# Fitting a helical minibinder to an IS200-like transposase domain

How does a small protein hold a surface where oily side chains sit beside charges and the polar backbone of a loop? Covering nonpolar groups releases water, but any polar group buried along with them needs a new partner. That was the problem posed by this site on a transposase IS200-like domain-containing protein.

The target sequence: MNSQTSKVYLFIHVITCVKNKEPLLTKPVRTVLFAHIKKHATENGINVLSVNGTDDHMHIVVQMMPTQNLAQIMKSIRTDSSAWINDGNFIKSHFEWEEGFAALSVSPSGIKQVLDYLEKQEEHHKTKTLESELEVFQKIQI

The starting minibinder, 91 residues long: SREEKKRELEERAKEMLKEREEIIRELREMMERRKERRKERRKKGGKGGGVEEEEKEEKMDEFIKRVIKEEKEETEEFVKQFKQALKALAA

Predicted structure:
Amino acid sequence: MNSQTSKVYLFIHVITCVKNKEPLLTKPVRTVLFAHIKKHATENGINVLSVNGTDDHMHIVVQMMPTQNLAQIMKSIRTDSSAWINDGNFIKSHFEWEEGFAALSVSPSGIKQVLDYLEKQEEHHKTKTLESELEVFQKIQI
Amino acid sequence: SREEKKRELEERAKEMLKEREEIIRELREMMERRKERRKERRKKGGKGGGVEEEEKEEKMDEFIKRVIKEEKEETEEFVKQFKQALKALAA
Repeated sequence: MNSQTSKVYLFIHVITCVKNKEPLLTKPVRTVLFAHIKKHATENGINVLSVNGTDDHMHIVVQMMPTQNLAQIMKSIRTDSSAWINDGNFIKSHFEWEEGFAALSVSPSGIKQVLDYLEKQEEHHKTKTLESELEVFQKIQI
Repeated sequence: SREEKKRELEERAKEMLKEREEIIRELREMMERRKERRKERRKKGGKGGGVEEEEKEEKMDEFIKRVIKEEKEETEEFVKQFKQALKALAA
């Protein structure tokens, strides 16, 4: 815990897609990519709580500091990760993230459920589409 | 029953262990393919694509080795947790 007096619990769940929804992030490729993203984030003071995904998209959960800008965080991660994966020749074609991303705030009471959901994504990835994940996640509990 | 839960836990653990071993194998294959590509470039009359470029690629290979090590450590931790769960069922 830093020495600042403010207590900030600002959690953002971000989804970003491979350009044209191409299924370029095969399991070994995304395993090394997500490891790199976590390392890059740590080196740049970005508190990433989770990185996971499928062949065609990535989920990131960040806890934001009050001095941080979400657009700048995502630009840092997306620009660095795409350059890194292309420089490493991990994929035969040129890799790009789709322009734009989806982001939703997560309440402190809901953060555990989101992290648990993302941890289990490998068990459910065959049956889920990007659209279905956005819908499930966006729905309010009644 | 305890015996049914034990069998289900063992079967799930076997599937998860197989998946973890598969990713480790795929990562090793990825690293070997990268080494072979560098060897082929050297054979085609180049003395590499430049010293800095080959050093960069070697640093990425070292990173992949670290990822493999982490995956192996997580697999070992998974096995420990599985054995702990079996002891809990036996009690």

All structures and binding changes here were computed, and none was measured in the lab.

At the start, the binder's first helix laid Ile23 against target Lys27, and Glu26 and Leu27 against target Pro28. Binder Met30 reached a nonpolar patch formed by target Pro28, Val29, Val32 and Phe90, while binder Arg34 and Arg37 hydrogen-bonded to the target's backbone at Gly88 and Asn89. From the second helix, Met60, Phe63 and Ile64 covered the area around target Val32, Trp84 and Phe90, and binder Lys56 formed a salt bridge with target Asp87. Each mutant was made from the current lead, which began as this design.

## R12L and I64F

The first mutant combined R12L with I64F, and predicted affinity decreased sharply. Binder Arg12 had no stable contact, whereas Ile64 had rested on target Val32 and Phe90. A phenyl ring may have been too bulky there, but the mutant could not be placed reliably on the target, and neither substitution was tested alone.

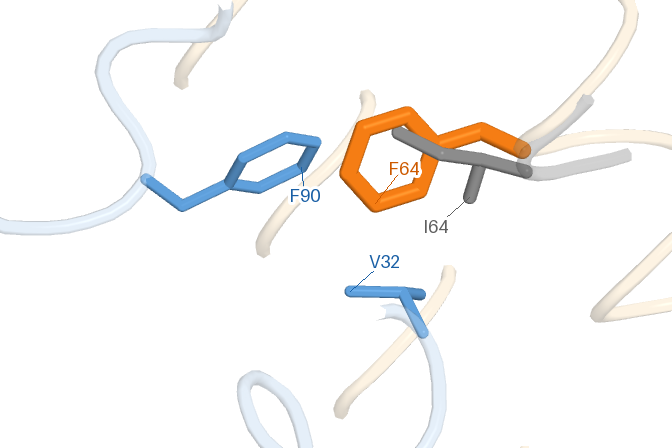
I64F overlaid on the earlier pose near target Val32 and Phe90, with the old side chain gray, the new one orange and target residues blue. These views use one predicted model apiece and draw its polar contacts as dashes; the text follows the consensus of the predictions, so the two can differ.

## I23F and E57F

Together, I23F and E57F were computed to be favorable. On the first helix, Phe23 kept the contact with target Lys27 and added Thr31. On the second, Glu57 had grazed target Asn89, and Phe57 lightly brushed Asp87 and Gly88 as well.

The binder also shifted, bringing its Arg34 against target Gly88 and Asn89 and giving its Arg37 a hydrogen bond to the backbone of target Phe90. The gain could have come from the broader aromatic surfaces or from this closer fit at the loop. The mutant became the current lead.

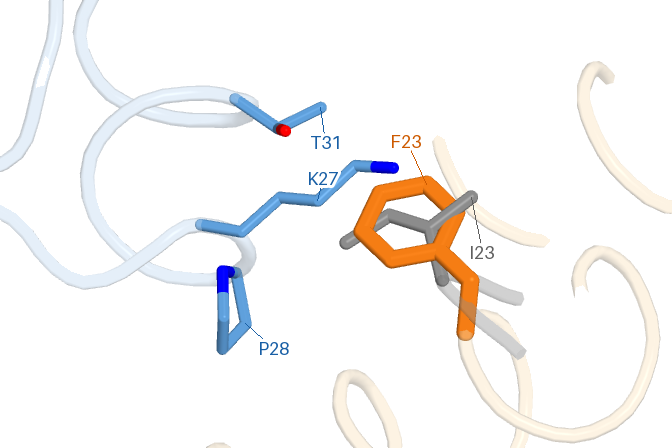
I23F beside target Lys27, Pro28 and Thr31.

## E26Q and E73R

With E26Q and E73R, predicted affinity was essentially unchanged. Binder Gln26 lay on target Pro28 just as the glutamate had, suggesting that this contact needed no charge. Position 73 on the second helix had no regular partner either way. A hydrogen bond from binder Arg41 to the backbone of target Asn86 disappeared at no evident cost. Neither substitution was kept.

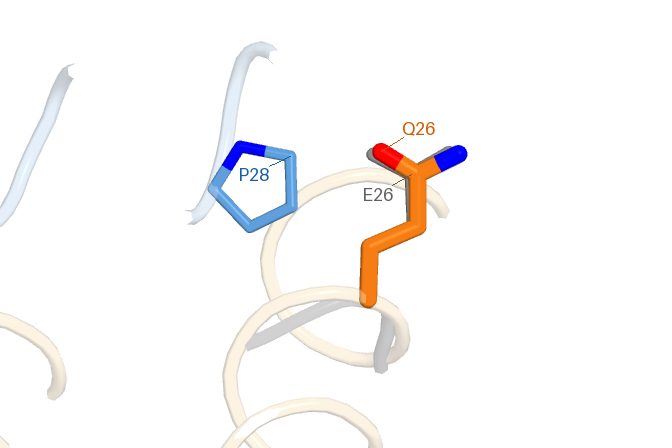
E26Q next to target Pro28.

## R34N and R41S

The mutant carrying R34N and R41S was expected to be a far weaker binder. In the current lead, these first-helix arginines had donated hydrogen bonds to the target backbone, Arg34 at Gly88 and Arg41 at Asn86. Asparagine and serine were probably too short to reach, although no dependable pose emerged to confirm it. Since the Arg41 bond had just proved dispensable, Arg34 seemed the more serious loss.

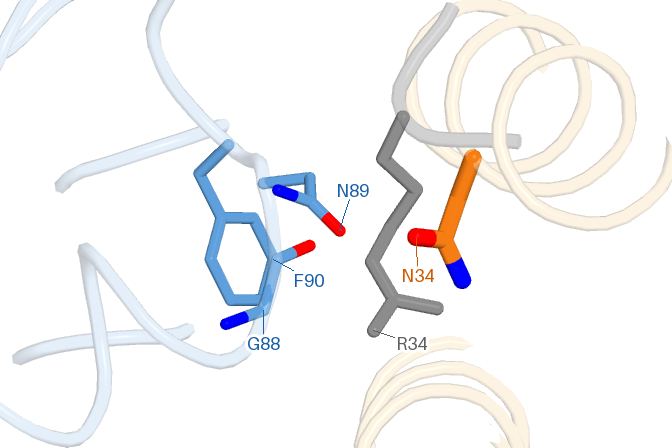
R34N superimposed on the earlier pose, with target Gly88, Asn89 and Phe90.

## R20Q and M30L

Pairing R20Q with M30L was computed to be neutral. Binder position 20 made no lasting contact before or after. Leu30 retained target Pro28, Val29 and Phe90 but missed Val32, consistent with a similarly oily side chain of shorter reach. New contacts elsewhere, including a salt bridge from binder Glu19 to target Lys126, brought no net gain, and the current lead stayed.

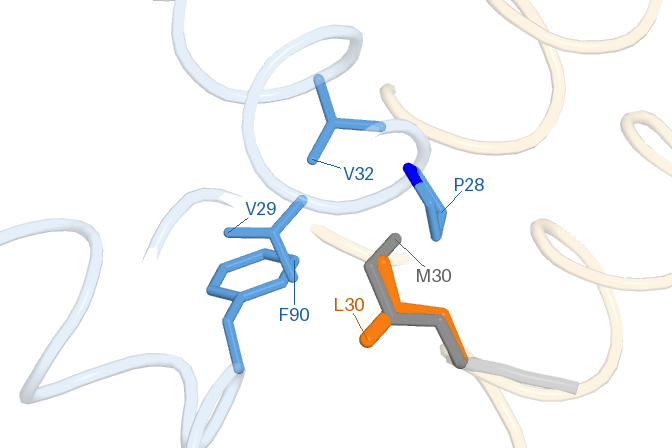
M30L among target Pro28, Val29, Val32 and Phe90, with the old binder overlaid on the new pose.

## Q81L and A88K

The substitutions Q81L and A88K were expected neither to help nor to hurt. Both lay late in the second helix, where the original residues had no stable partners. Leu81 now leaned on target Glu131, and binder Lys88 skimmed target Gln138 and Ile142. Such peripheral contacts apparently added little, and the pair was set aside.

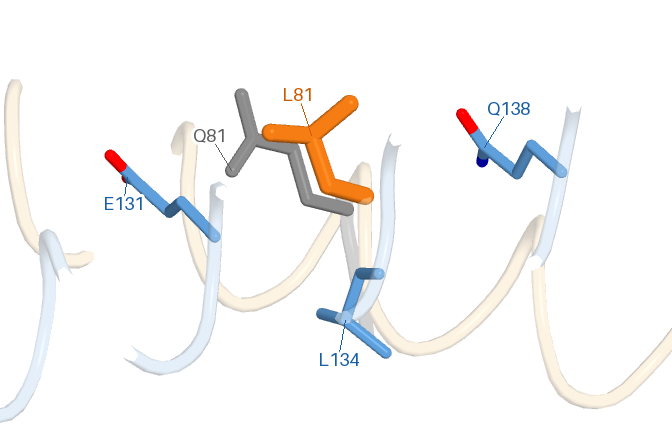
Q81L near target Glu131, Leu134 and Gln138, with the old binder overlaid on the new pose.

## M60Q and I64F

Predicted affinity decreased steeply when M60Q accompanied I64F. Binder Met60 had covered target Trp84, Asp87 and Gly88. Its glutamine replacement touched target Trp84 and Phe90 and hydrogen-bonded to the Trp84 backbone. Binder Phe64 still met target Val32 and Phe90, but binder Met30 lost its hold on Phe90.

Notice that a new hydrogen bond did not save this mutant. Burying an amide may have cost more than the bond returned, or the larger ring may have crowded the patch. Both mutants containing I64F fared badly, though neither isolated it.

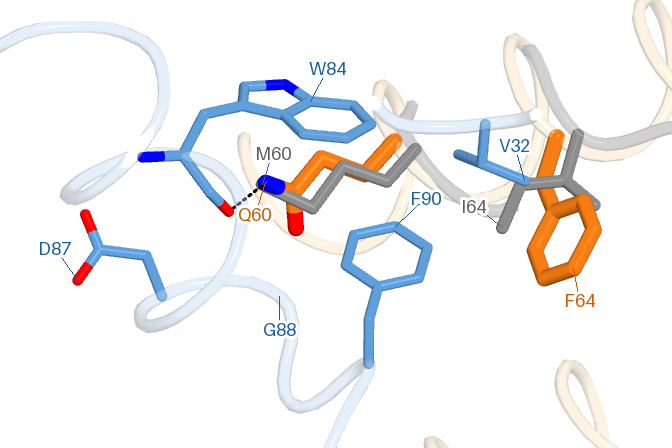
M60Q and I64F with target Val32, Trp84, Asp87, Gly88 and Phe90.

## M16V and F63V

Next came M16V and F63V, and predicted affinity increased. On the first helix, Val16 settled against target Lys126, where methionine had made no stable contact. On the second, Phe63 had spread over target Ala35, His36, Lys39 and Trp84; valine gave up His36 and Lys39 and picked up Val32.

Binder Phe23 also gained target Pro28, and binder Met60 gained target Phe90, while Arg41 of the binder lost its backbone bond. A smaller residue at 63 may have let the helices seat more snugly, but the credit belonged to the pair. Both substitutions entered the current lead.

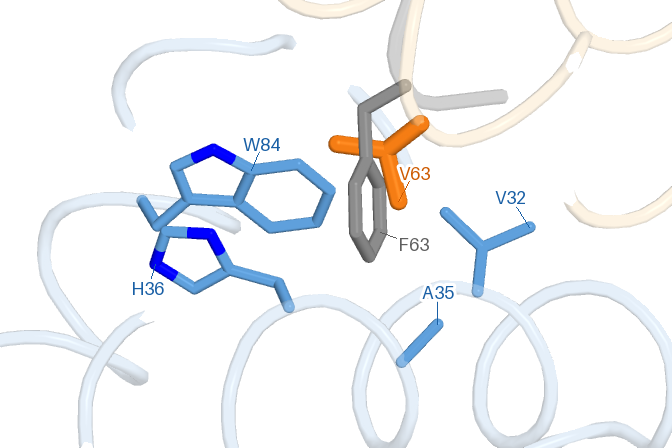
F63V near target Val32, Ala35, His36 and Trp84, with the old binder overlaid on the new pose.

## M30L and Q81L

On this new background, M30L with Q81L left predicted affinity about level. Binder Leu30 again let go of target Val32, while binder Leu81 made firmer contact with target Glu131 and Leu134 than glutamine had. Either the effects were small or they cancelled, and neither substitution was adopted.

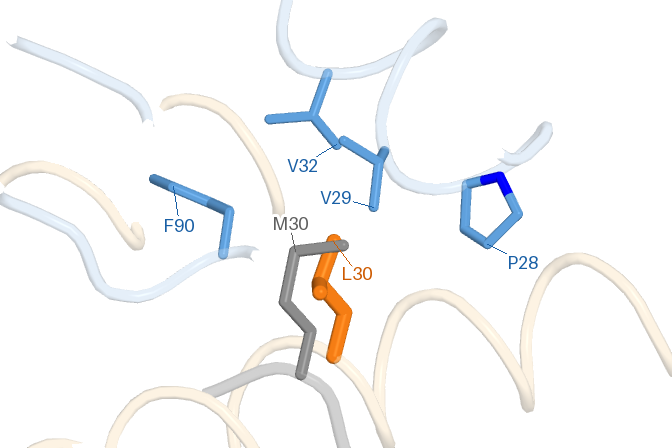
M30L facing target Pro28, Val29, Val32 and Phe90.

## M31L and A88K

The combination of M31L and A88K was computed to be unfavorable. Binder position 31 had no consistent contact with either side chain, and Lys88 only grazed target Gln138, so the local contacts did not explain the result. Elsewhere, binder Arg37 lost its bond to the backbone of target Phe90 and its packing on Ile91 and Lys92. An indirect loosening at the loop was therefore plausible.

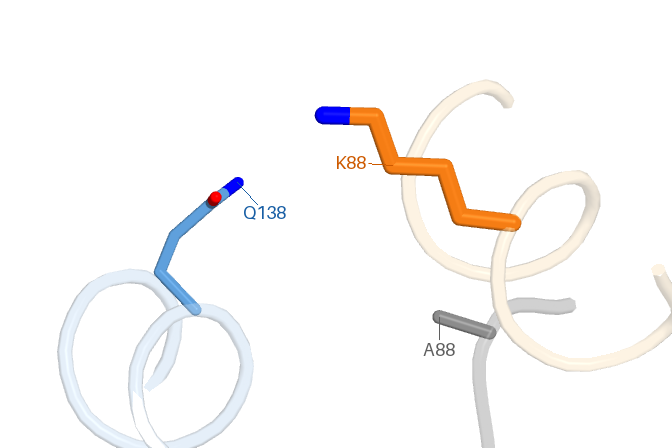
A88K near target Gln138.

## K56Y and R66D

Introducing K56Y and R66D into the second helix was expected to hurt. Lys56 no longer had a steady partner in the current lead, and tyrosine both packed against and hydrogen-bonded to target Asp87. Binder Asp66 lost the arginine's faint contact with target Ala35. Meanwhile, binder Phe57 came away from target Gly88 and Asn89, and binder Arg37 from target Ile91. Those losses around the loop may have outweighed the new bond.

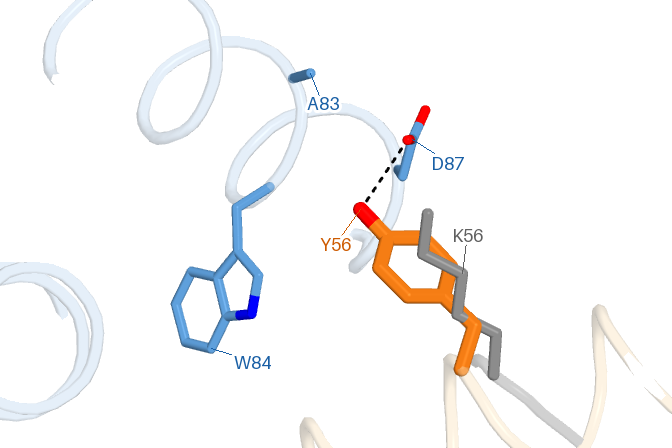
K56Y beside target Ala83, Trp84 and Asp87.

## M30L and K72E

Predicted affinity hardly moved with M30L and K72E. Reversing the charge at binder position 72 created no target contact, and Leu30 once more held target Pro28, Val29 and Phe90 without Val32. Across its different pairings, leucine looked like an acceptable stand-in for methionine with no advantage, and the current lead was retained.

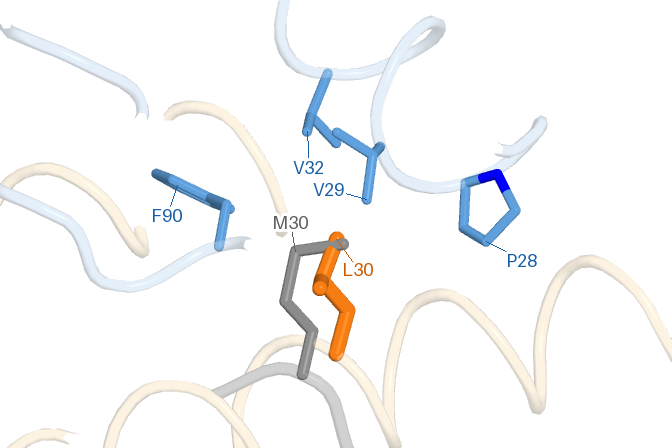
M30L with target Pro28, Val29, Val32 and Phe90.

## R34F and V67E

The R34F and V67E mutant was computed to be strongly unfavorable. Binder Phe34 still lay against target Gly88 and Phe90, but its ring could not supply arginine's hydrogen bond. On the second helix, Val67 had touched target Val32, and glutamate now put a charge against target Thr31, Val32 and Ala35, none of which could neutralize it.

The pose moved, and binder Arg37 lost its bonds to the loop backbone. Either substitution could have been responsible, and new salt bridges to target Asp87 and Lys39 did not compensate.

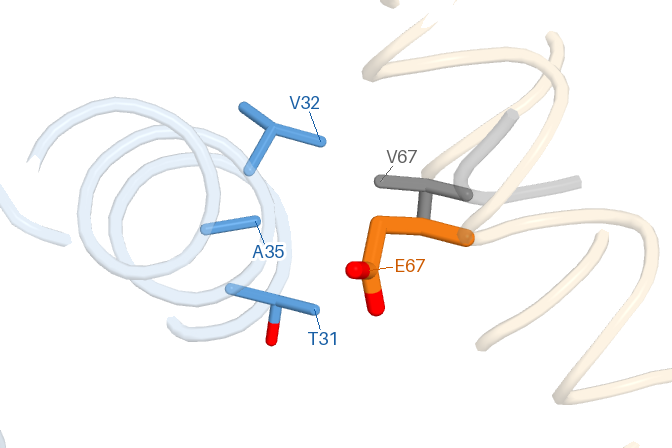
V67E against target Thr31, Val32 and Ala35.

## M30Q and L89N

A large decrease in predicted affinity followed M30Q and L89N. Binder Gln30 kept only target Phe90, abandoning Pro28, Val29 and Val32, and binder Val67 also lost target Val32. Near the binder's end, its new Asn89 touched target Phe137, where leucine had found no regular partner. Given that leucine was tolerated at position 30, a polar amide in the oily patch was the likelier cause.

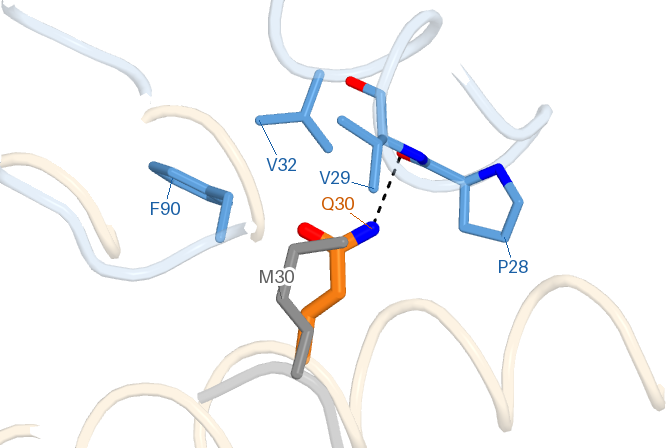
M30Q among target Pro28, Val29, Val32 and Phe90.

## R37Q and R41Y

With R37Q and R41Y, the design was expected to be a weaker binder. Binder Arg37 had bonded to the backbone of target Asn89 and Phe90 and stretched along Ile91 and Lys92, whereas the shorter glutamine scarcely reached Asn89. Binder Tyr41 lost the arginine's already marginal contacts with target Asn86 and Asn89. The pose shifted, and binder Arg34 no longer packed against target Gly88. The contacts pointed mainly to position 37.

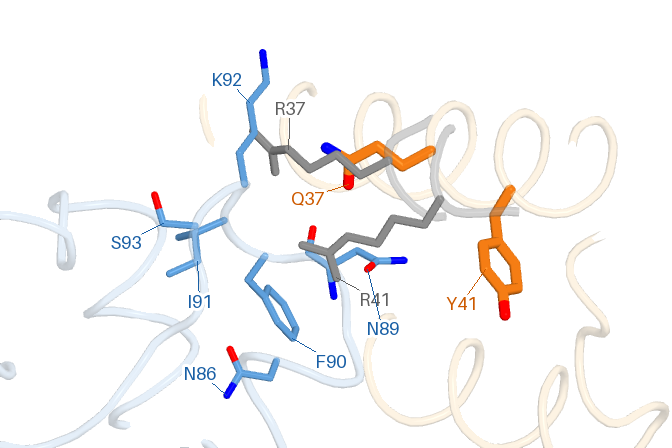
R37Q and R41Y alongside target Asn86 and Asn89 through Ser93.

## R38I and F57L

The pair R38I and F57L decreased predicted affinity. On the first helix, Ile38 packed against target Asn89, which arginine had only brushed. On the second, Phe57 had by now been resting on target Gly88 and Asn89, but leucine made only glancing contact with Asp87 and Gly88. A flat ring may have suited this stretch of backbone better, although the effect of R38I could not be separated.

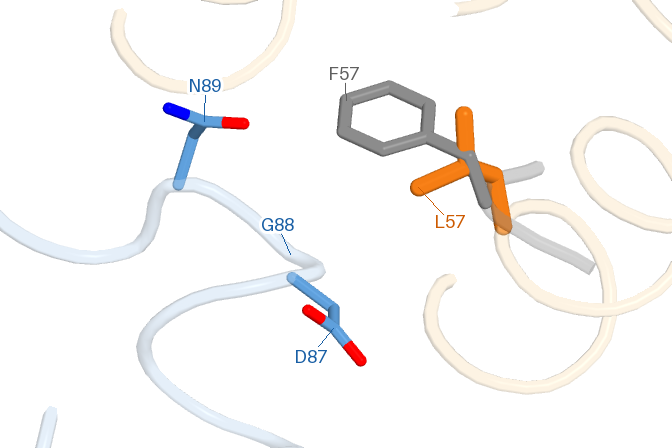
F57L near target Asp87, Gly88 and Asn89.

## I64T and R66W

Making I64T together with R66W was expected to hurt severely. Binder Thr64, smaller and more polar than isoleucine, hardly reached target Val32 and Phe90, while binder Trp66 pressed more closely on target Ala35 than arginine had. The binder moved, its Met30 lost target Val32, and its Arg37 lost the bonds to the loop backbone. Underfilling the patch may have unsettled the neighboring contacts, though the bulky tryptophan could also have contributed.

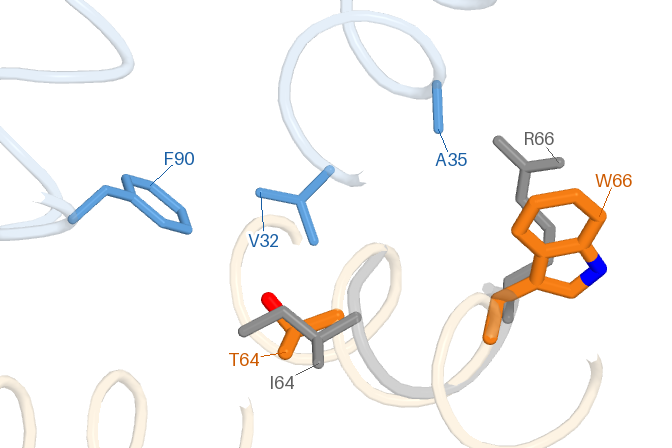
I64T and R66W with target Val32, Ala35 and Phe90.

## R41A and Q81L

The mutant with R41A and Q81L was computed to be about equal to the current lead. Alanine removed the faint contacts of binder Arg41 with target Asn86 and Asn89, supporting the view that this arginine mattered little. Binder Leu81 again met target Glu131 and Leu134 without evident benefit. Neither substitution was carried forward.

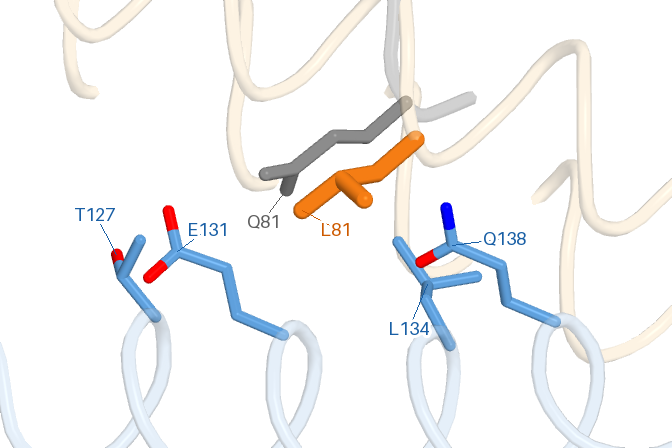
Q81L beside target Thr127, Glu131, Leu134 and Gln138.

## The design with M16V, I23F, E57F and F63V

The best design overall carried M16V, I23F, E57F and F63V. It was expected to be a far stronger binder than the starting design, and its interface was modelled with confidence.

Its sequence: SREEKKRELEERAKEVLKEREEFIRELREMMERRKERRKERRKKGGKGGGVEEEEKFEKMDEVIKRVIKEEKEETEEFVKQFKQALKALAA

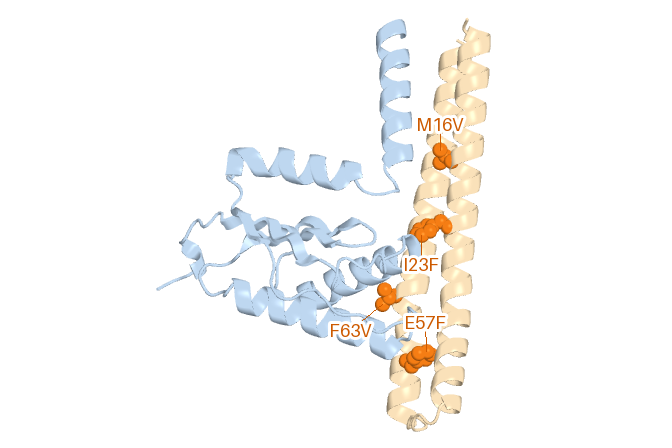
The whole final complex, with the target pale blue, the binder pale orange and the side chains changed from the start as orange spheres.

So what did this target want? The predictions favored nonpolar side chains of moderate size over target Pro28, Val32, Trp84 and Phe90. On the binder, that meant methionine or leucine at 30, methionine at 60, isoleucine at 64, and valine at 63 and 67. Beside that patch, they favored binder Arg34 and Arg37, long enough to donate hydrogen bonds to the target backbone from Gly88 to Phe90. Binder Phe23 and Phe57 flanked these contacts, with Val16 farther out, though each arrived as half of a pair.

The predictions disfavored mutants that put polar or charged residues at binder positions 30, 60, 64 or 67, enlarged 64 to a ring, or replaced Arg34 or Arg37. Extra peripheral packing and salt bridges offered little. The designs with the highest predicted affinity kept the oily patch covered and the neighboring backbone hydrogen-bonded at the same time.